The starting design is a nanobody set against an acetyltransferase from Alphaproteobacteria. Its CDR3 loop supplies much of the interface, with CDR1, CDR2 and part of the framework touching the surface nearby. All structures and outcomes here are computed, so each verdict reflects a predicted interface and not a measured affinity.

Target sequence: MTTTDSGLAVHRESPLGDDLVLLFQRHTADMHADTPPESIHMMPREALVAPGIDFFVLRDHGRPVAMGAIKRIDDSHAEIKSMHVLTEERGHGHSRRLLDAVIGHARAAGYQRISLETGPQPIFAAARGLYHRAGFAECGPFEGYEADPFSVFMTLQLTS

Starting nanobody: QVQLQESGGGLVQPGGSLRLSCAASGSINSNHNMGWYRQAPGKQREQVATITWEGVAAYADSVKGRFTISRDNAKNTVYLQMNSLKPEDTAVYYCNALREFALGQGYDSWGQGTQVTVSS

Folding the sequences together gives this model.
Amino acid sequence: MTTTDSGLAVHRESPLGDDLVLLFQRHTADMHADTPPESIHMMPREALVAPGIDFFVLRDHGRPVAMGAIKRIDDSHAEIKSMHVLTEERGHGHSRRLLDAVIGHARAAGYQRISLETGPQPIFAAARGLYHRAGFAECGPFEGYEADPFSVFMTLQLTS
Amino acid sequence: QVQLQESGGGLVQPGGSLRLSCAASGSINSNHNMGWYRQAPGKQREQVATITWEGVAAYADSVKGRFTISRDNAKNTVYLQMNSLKPEDTAVYYCNALREFALGQGYDSWGQGTQVTVSS
Repeated sequence: MTTTDSGLAVHRESPLGDDLVLLFQRHTADMHADTPPESIHMMPREALVAPGIDFFVLRDHGRPVAMGAIKRIDDSHAEIKSMHVLTEERGHGHSRRLLDAVIGHARAAGYQRISLETGPQPIFAAARGLYHRAGFAECGPFEGYEADPFSVFMTLQLTS
Repeated sequence: QVQLQESGGGLVQPGGSLRLSCAASGSINSNHNMGWYRQAPGKQREQVATITWEGVAAYADSVKGRFTISRDNAKNTVYLQMNSLKPEDTAVYYCNALREFALGQGYDSWGQGTQVTVSS
């Protein structure tokens, strides 16, 4: 009998928790793959405290292993941002678990549509597959974005 | 992808000021964290300042209080105001745009650089 939760949980949390430093350091390093790590200052976590942003952490027996955020665009539409799974924790379904929780929160909050930006490059193929399997479809640019050959925009309708 | 073009570099005396500009060919948006980096001859490129879409900035210790990064989203432009310049600030300055995707790694774009020389 599979249970969903004896050690794995996704909760809405403050991005400022002291035990989240590793996640943010890894996320920042991954975002700057073409810059030497010693030359990077970590982007402030305070940017995720803003109104309209909800931040989530996946914890494995209390240990933070993944994070993600949703940013309000308007009353009916939100964008997924800042998702990261620790490298040593990948391959355990954590990305999908986190994504499902974010989608569930978006529905409960009354959003009718949730969207994201990803890339067409091979390194992003797993992410595109994850979103496609969760029901996302490719779409045009949203909320002030422009078409870009290095971007893929995807969207999910949450209600009928 | 975003293409970046720096301008505003030049020769300035110690104590002087310069304002660098970085024009983007595409829109700067909430998935772009912008930054200024510099590289002096024989040294590795170092981060000088970064700014999020929301305007939250961070600075290297060597420039705090002297440099200010800002962004004008309507003009697709990022600025670096450099005051109280010192000879140690001499370098090629590069604009960086980091495109943050929802999951996984980001994607960097770099400008060609603009030379700043602080010399009497």

Residues are numbered sequentially along each chain, not by an antibody scheme. Every substitution is in the nanobody and is judged against the reference, meaning the best design so far.

The first design combines Leu98→Thr and Leu103→Val in CDR3. Leu98 packs against target Met31 and His32, while Leu103 rests on target Met83 and Ala127 and makes a backbone hydrogen bond to target Tyr131. The pair is predicted to be harmful. No reliable binding pose emerges. Shorter, β-branched side chains may fit this loop poorly, but either could be responsible.

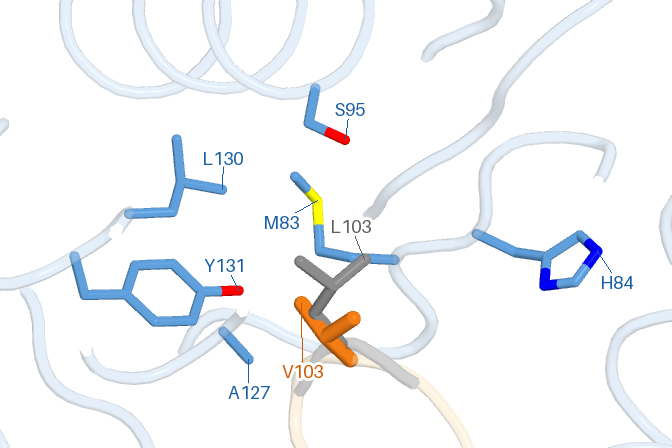
Leu103→Val near target Met83, Ala127 and Tyr131, with the old side chain in gray, the new one in orange and target residues in blue. The close-ups each come from a single predicted structure, whose polar contacts are dashed; the text goes by what most predictions agree on, which may be fewer bonds.

Next come Val56→Thr, Arg99→Phe and Phe101→Val. Val56 touches target Pro44 and Ala47, Arg99 forms salt bridges with target Glu117 and Asp148, and Phe101 lies along target Glu117, Thr118, Gly119 and Phe124. Together they are predicted to destabilize the complex, and the nanobody's placement becomes uncertain. Losing both a complementary charge and a broad aromatic surface is a plausible cause.

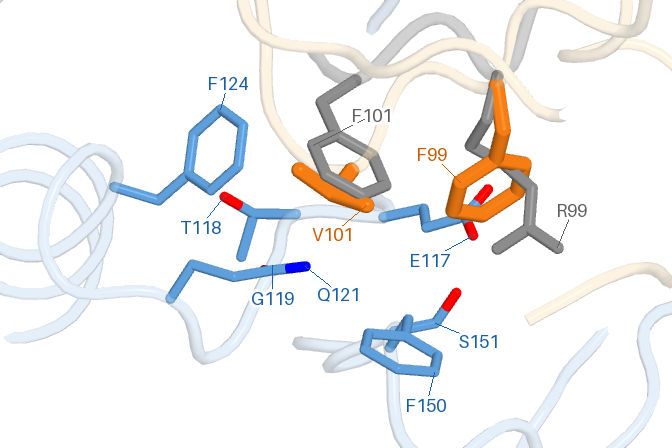
Phe101→Val and Arg99→Phe, laid onto the earlier design's pose beside target Glu117, Phe124 and Phe150.

Ala102→Ile is tried with Tyr107→Val. Ala102 nestles against target Ile80 and Leu116, its backbone hydrogen-bonded to those of target Met83 and Glu117; Tyr107 only grazes target Phe150. This design is predicted to be harmful, and it too lacks a dependable pose. Where backbones approach so closely there may be no room for isoleucine, though the lost tyrosine ring could also matter.

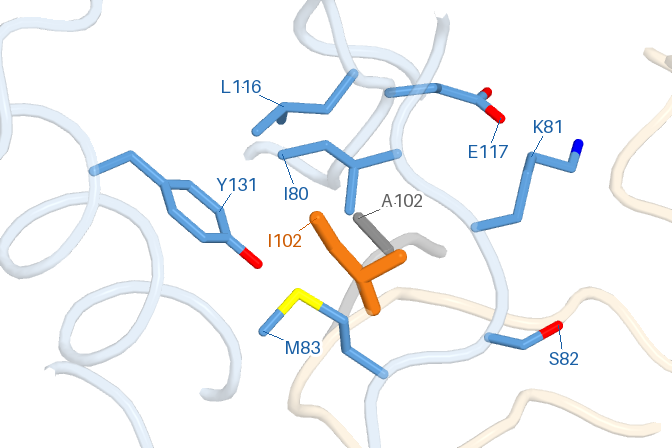
Ala102→Ile among target Ile80, Met83, Leu116 and Glu117.

In CDR1, Ser30→Arg replaces a residue that just brushes target Lys71, Lys81 and Tyr145. The substitution is predicted to be helpful, and this design becomes the reference. Arg30 packs against target Tyr145. The gain probably comes from reach, since arginine's long chain and flat tip can cover an aromatic ring as serine cannot.

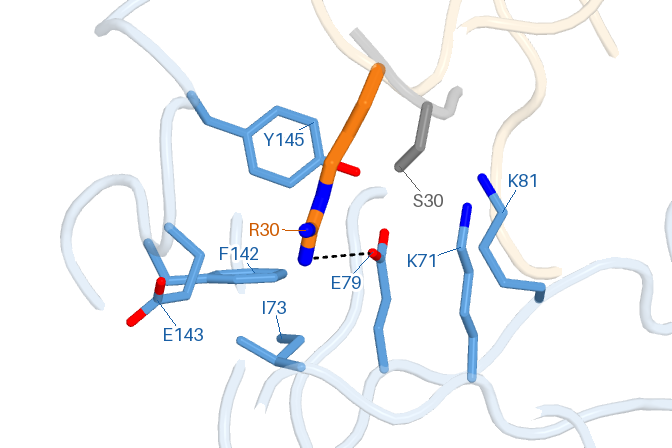
Ser30→Arg near target Lys71, Lys81 and Tyr145.

Tyr59→Met alters a CDR2 residue in faint contact with target Met42. It is predicted to be harmless, with no clear gain, so the reference keeps tyrosine. Methionine makes the same marginal contact. Some CDR3 contacts shift, but this side chain seems to contribute little.

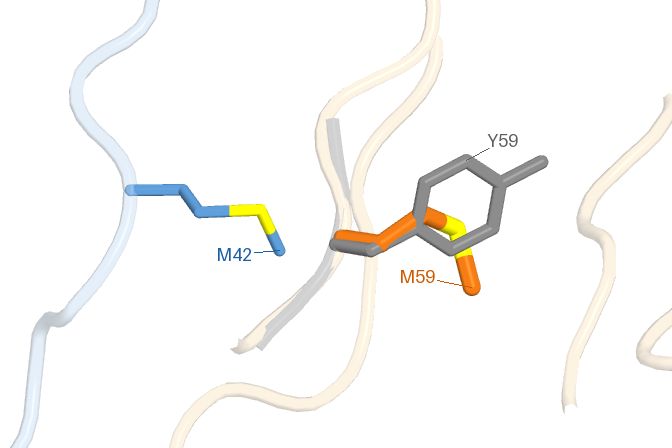
Tyr59→Met beside target Met42.

The next design carries His32→Thr, Phe101→Tyr and Leu103→Gly. The nanobody's His32 has no lasting target contact, Phe101 covers target residues 117 to 119 and Phe124, and Leu103 leans on target Met83 and Ala127. The combination is predicted to stabilize the complex, and all three are carried forward.

Tyr101 preserves the ring's packing and adds a hydrogen bond to the backbone of target Phe150. Gly103 gives up the side-chain packing but makes the backbone bond to target Tyr131, while Thr32 stays out of contact. The new hydroxyl and a more pliable loop may both help, although neither is tested alone. Leucine at 103 is evidently dispensable in this setting.

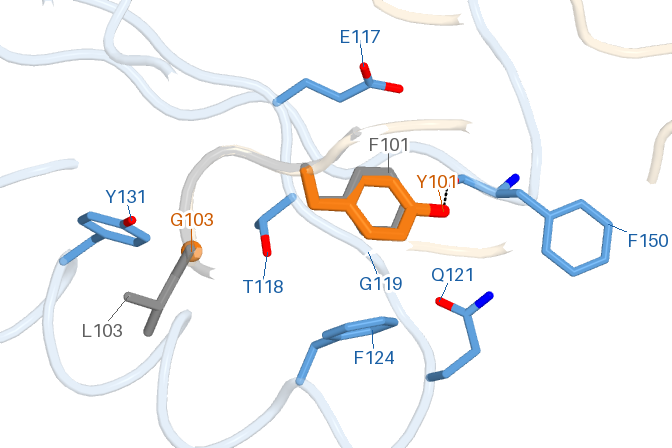
Phe101→Tyr and Leu103→Gly with target Glu117, Phe124, Tyr131 and Phe150.

Asn31→Met, Tyr59→Phe and Asp108→Leu follow. Asn31 hydrogen-bonds to target Glu79, Lys81, Glu117 and Tyr145. Tyr59 has no persistent contact here, and Asp108 bonds to target His32 while sitting near the like charge of target Asp34. The set is predicted to be harmful.

The new methionine packs on target Lys81 and Tyr145, Leu108 meets target Met31, and Phe59 remains uninvolved. The likeliest cost is the hydrogen-bond network of Asn31, whose charged partners are poorly served by a greasy side chain.

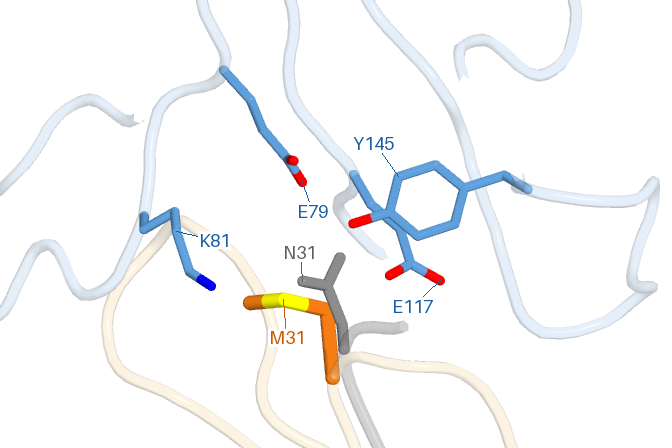
Asn31→Met among target Glu79, Lys81, Glu117 and Tyr145.

Another design pairs Arg30→Gly with Arg99→Tyr. Arg30 lies on target Tyr145, and Arg99 bonds to target Ser151 as well as pairing with target Glu117 and Asp148. The result is predicted to be very harmful, with no convincing pose. Glycine has no side chain to pack and tyrosine no positive charge to offer, so both may contribute.

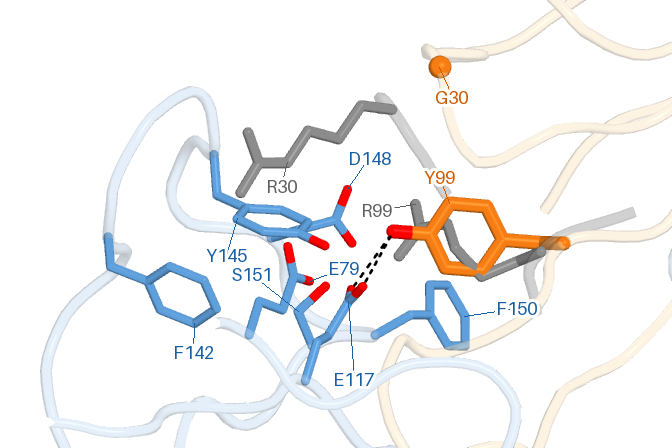
Arg99→Tyr and Arg30→Gly near target Glu117, Tyr145, Asp148 and Ser151.

Asp108→Thr, made alone, replaces the acid that bonds to target His32 and lies close to target Asp34. It is predicted to be harmless, about level with the reference, and is not kept. Thr108 hydrogen-bonds to target Asp34 instead. Relief from charge repulsion may roughly offset the lost histidine bond.

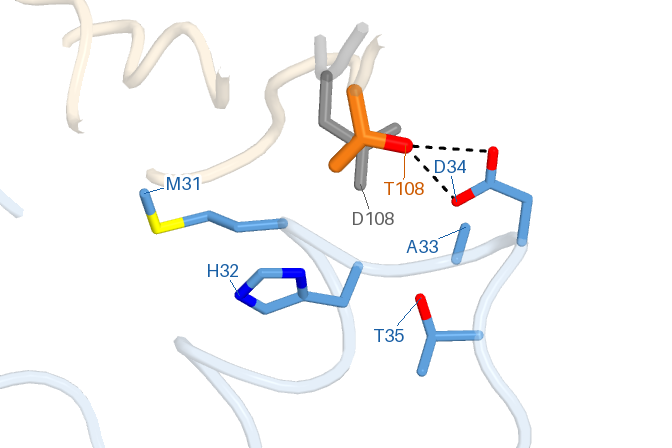
Asp108→Thr beside target His32 and Asp34.

Thr52→Val and Gln105→Glu each change chemistry with little change in shape. Thr52 scarcely reaches target Ala47, and Gln105 packs on target Phe124. This pair is predicted to stabilize the complex and joins the reference.

Val52 packs against target Pro44 and Ala47, a nonpolar patch that should prefer a methyl to a hydroxyl. Glu105 stays on target Phe124 and adds a hydrogen bond to target Thr118, while Tyr101 gains one to target Gln121. Either substitution could account for the improvement.

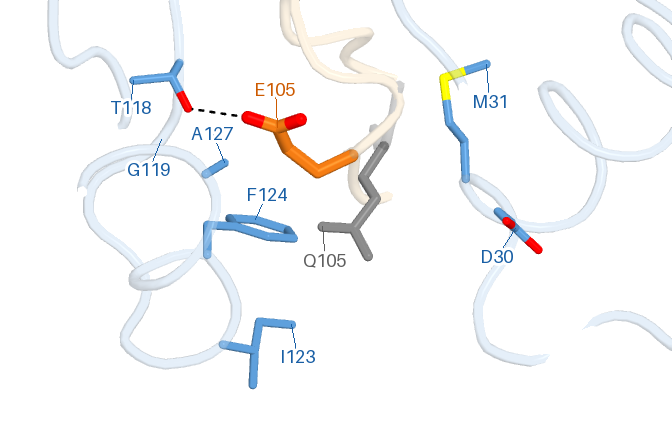
Gln105→Glu near target Thr118 and Phe124.

With Ala57→Ile and Gly104→Pro, two small residues grow. Ala57 lightly touches target Pro44, and Gly104 makes a backbone hydrogen bond with the backbone of target Met83. The design is predicted to destabilize the complex severely.

Ile57 finds no stable partner. Pro104 loses the backbone bond and only skims its neighbors, including target His27, Met83 and Arg90. Proline has no amide hydrogen and restricts the backbone, so it may distort the loop; contacts far from CDR3 also disappear.

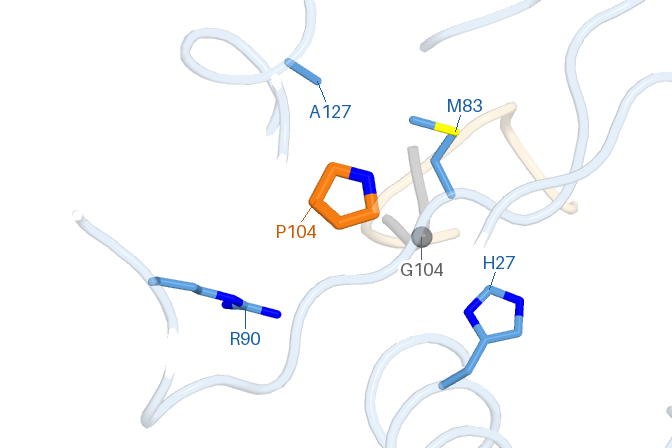
Gly104→Pro near target His27, Met83, Arg90 and Ala127.

Thr50→Asn comes with Gly104→Arg. Thr50 packs on target Met43, and Gly104 again starts with its backbone bond to target Met83. These substitutions are predicted to be harmful.

Asn50 shifts onto target Pro44, while Arg104 loses the backbone bond and presses against the like charge of target Arg90. Repulsion may play a part. Taken with the proline design, this suggests that the loop needs glycine's small size or flexibility here, though neither replacement is isolated.

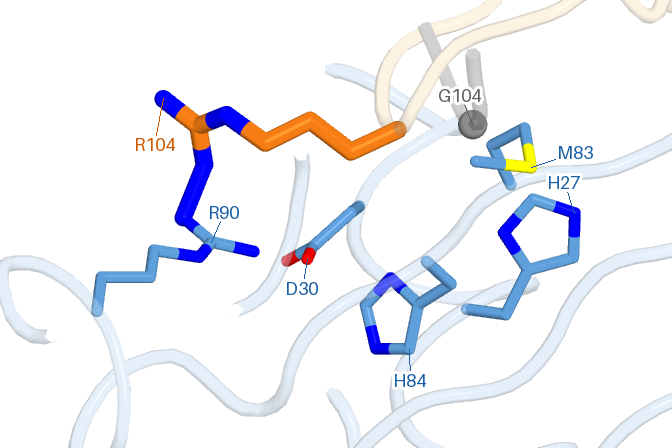
Gly104→Arg beside target Met83, His84 and Arg90.

Thr50→Ile is then combined with Tyr107→Trp. Thr50 sits on target Met43, while Tyr107 has glancing contacts with target Met31, Gln121 and Phe150. The pair is predicted to be helpful, giving a new reference.

Trp107 packs against target Phe150, probably because its larger ring spans the gap. Ile50 only brushes target Met42, Met43 and Pro44, but framework residue Gln47 now packs on target Met42 and bonds to its backbone. The benefit could arise at either site.

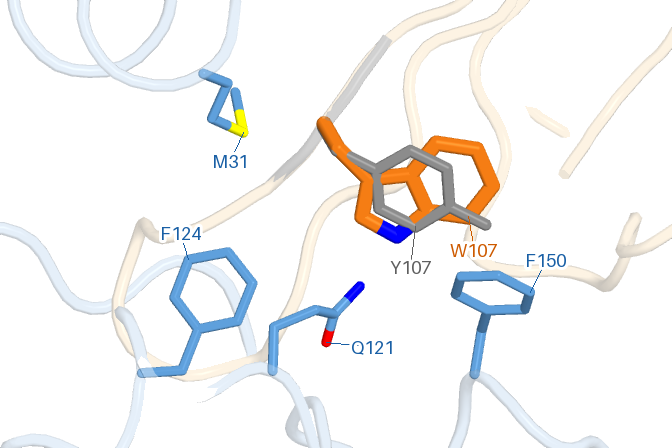
Tyr107→Trp with target Met31, Gln121 and Phe150.

Arg99→Thr, Glu100→Leu and Glu105→Trp remove three charges from CDR3. Arg99 pairs with target Glu117 and Asp148, Glu100 hydrogen-bonds to target His27 and Ser82, and Glu105 bonds to target Thr118. The prediction is that they are very harmful.

Thr99 has no steady contact. Leu100 packs on target Met31 and Met43, and Trp105 on target Met31, Ile123 and Phe124. The added hydrophobic contact apparently cannot make up for the missing salt bridges and hydrogen bonds.

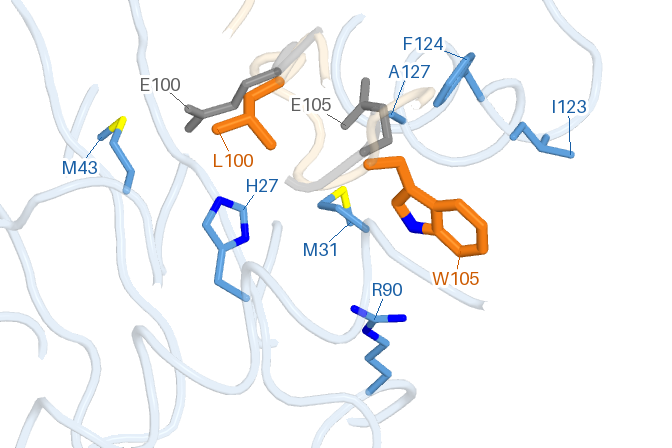
Glu105→Trp and Glu100→Leu near target His27, Met31, Met43, Ile123 and Phe124.

Glu54→Gln and Arg99→Tyr both replace salt-bridging residues: Glu54 pairs with target Lys71, and Arg99 with target Glu117 and Asp148. The design is predicted to destabilize the complex strongly.

Gln54 hardly touches the lysine. Tyr99 packs on and hydrogen-bonds to target Glu117 but no longer engages target Asp148 or Ser151. Neutral stand-ins seem inadequate for these charge pairs. Every design that replaces Arg99 fares worse, although each also carries other substitutions.

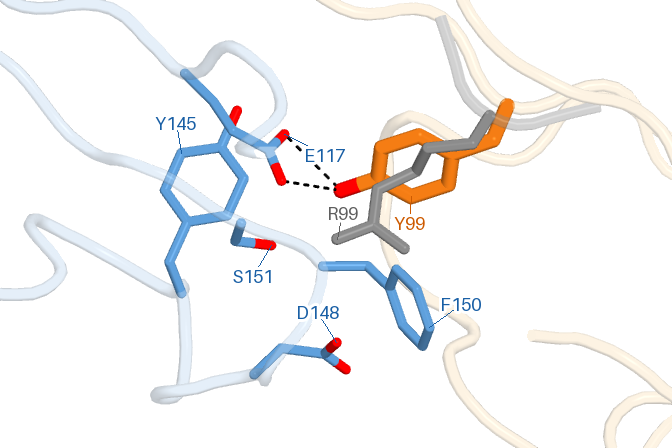
Arg99→Tyr with target Glu117, Asp148 and Ser151.

The best design overall is the one that introduced Thr50→Ile and Tyr107→Trp. It also carries Ser30→Arg, His32→Thr, Thr52→Val, Phe101→Tyr, Leu103→Gly and Gln105→Glu. Its interface is modelled with confidence and is predicted to be far better than that of the starting nanobody.

Final nanobody: QVQLQESGGGLVQPGGSLRLSCAASGSINRNTNMGWYRQAPGKQREQVAIIVWEGVAAYADSVKGRFTISRDNAKNTVYLQMNSLKPEDTAVYYCNALREYAGGEGWDSWGQGTQVTVSS

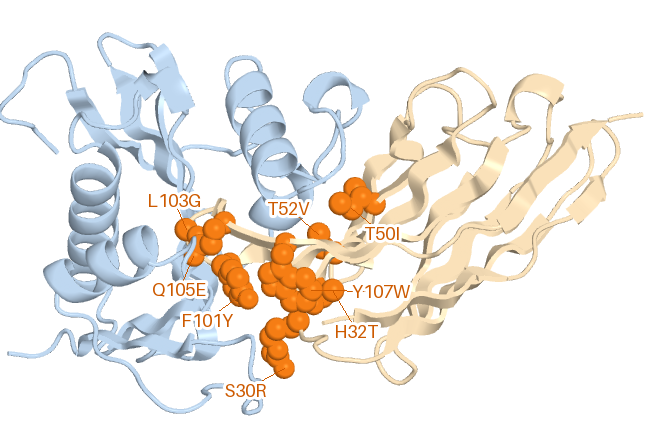
The whole final complex, with the target in pale blue, the nanobody in pale orange and side chains that differ from the start as orange spheres.

For this target, the predictions favor a polar core that stays intact. That means arginine at nanobody position 99 facing target Glu117 and Asp148, glutamate at 100 for target His27 and Ser82, asparagine at 31 for target Lys81, Glu117 and Tyr145, and glutamate at 54 opposite target Lys71. They also favor small residues from 102 to 104, where the CDR3 backbone bonds directly to the target.

Around that core, the favored designs have long or aromatic side chains on the target's rings: Arg30 on target Tyr145, Tyr101 and Glu105 on target Phe124, and Trp107 on target Phe150. Valine at 52 suits the nonpolar patch at target Pro44 and Ala47, while 59 and 108 each tolerate an alternative. Only Arg30 shows a benefit on its own, so the other preferences are inferred from combinations. The predictions argue against trading the core's charges and hydrogen bonds for hydrophobic bulk, enlarging Ala102, or putting proline or arginine at 104.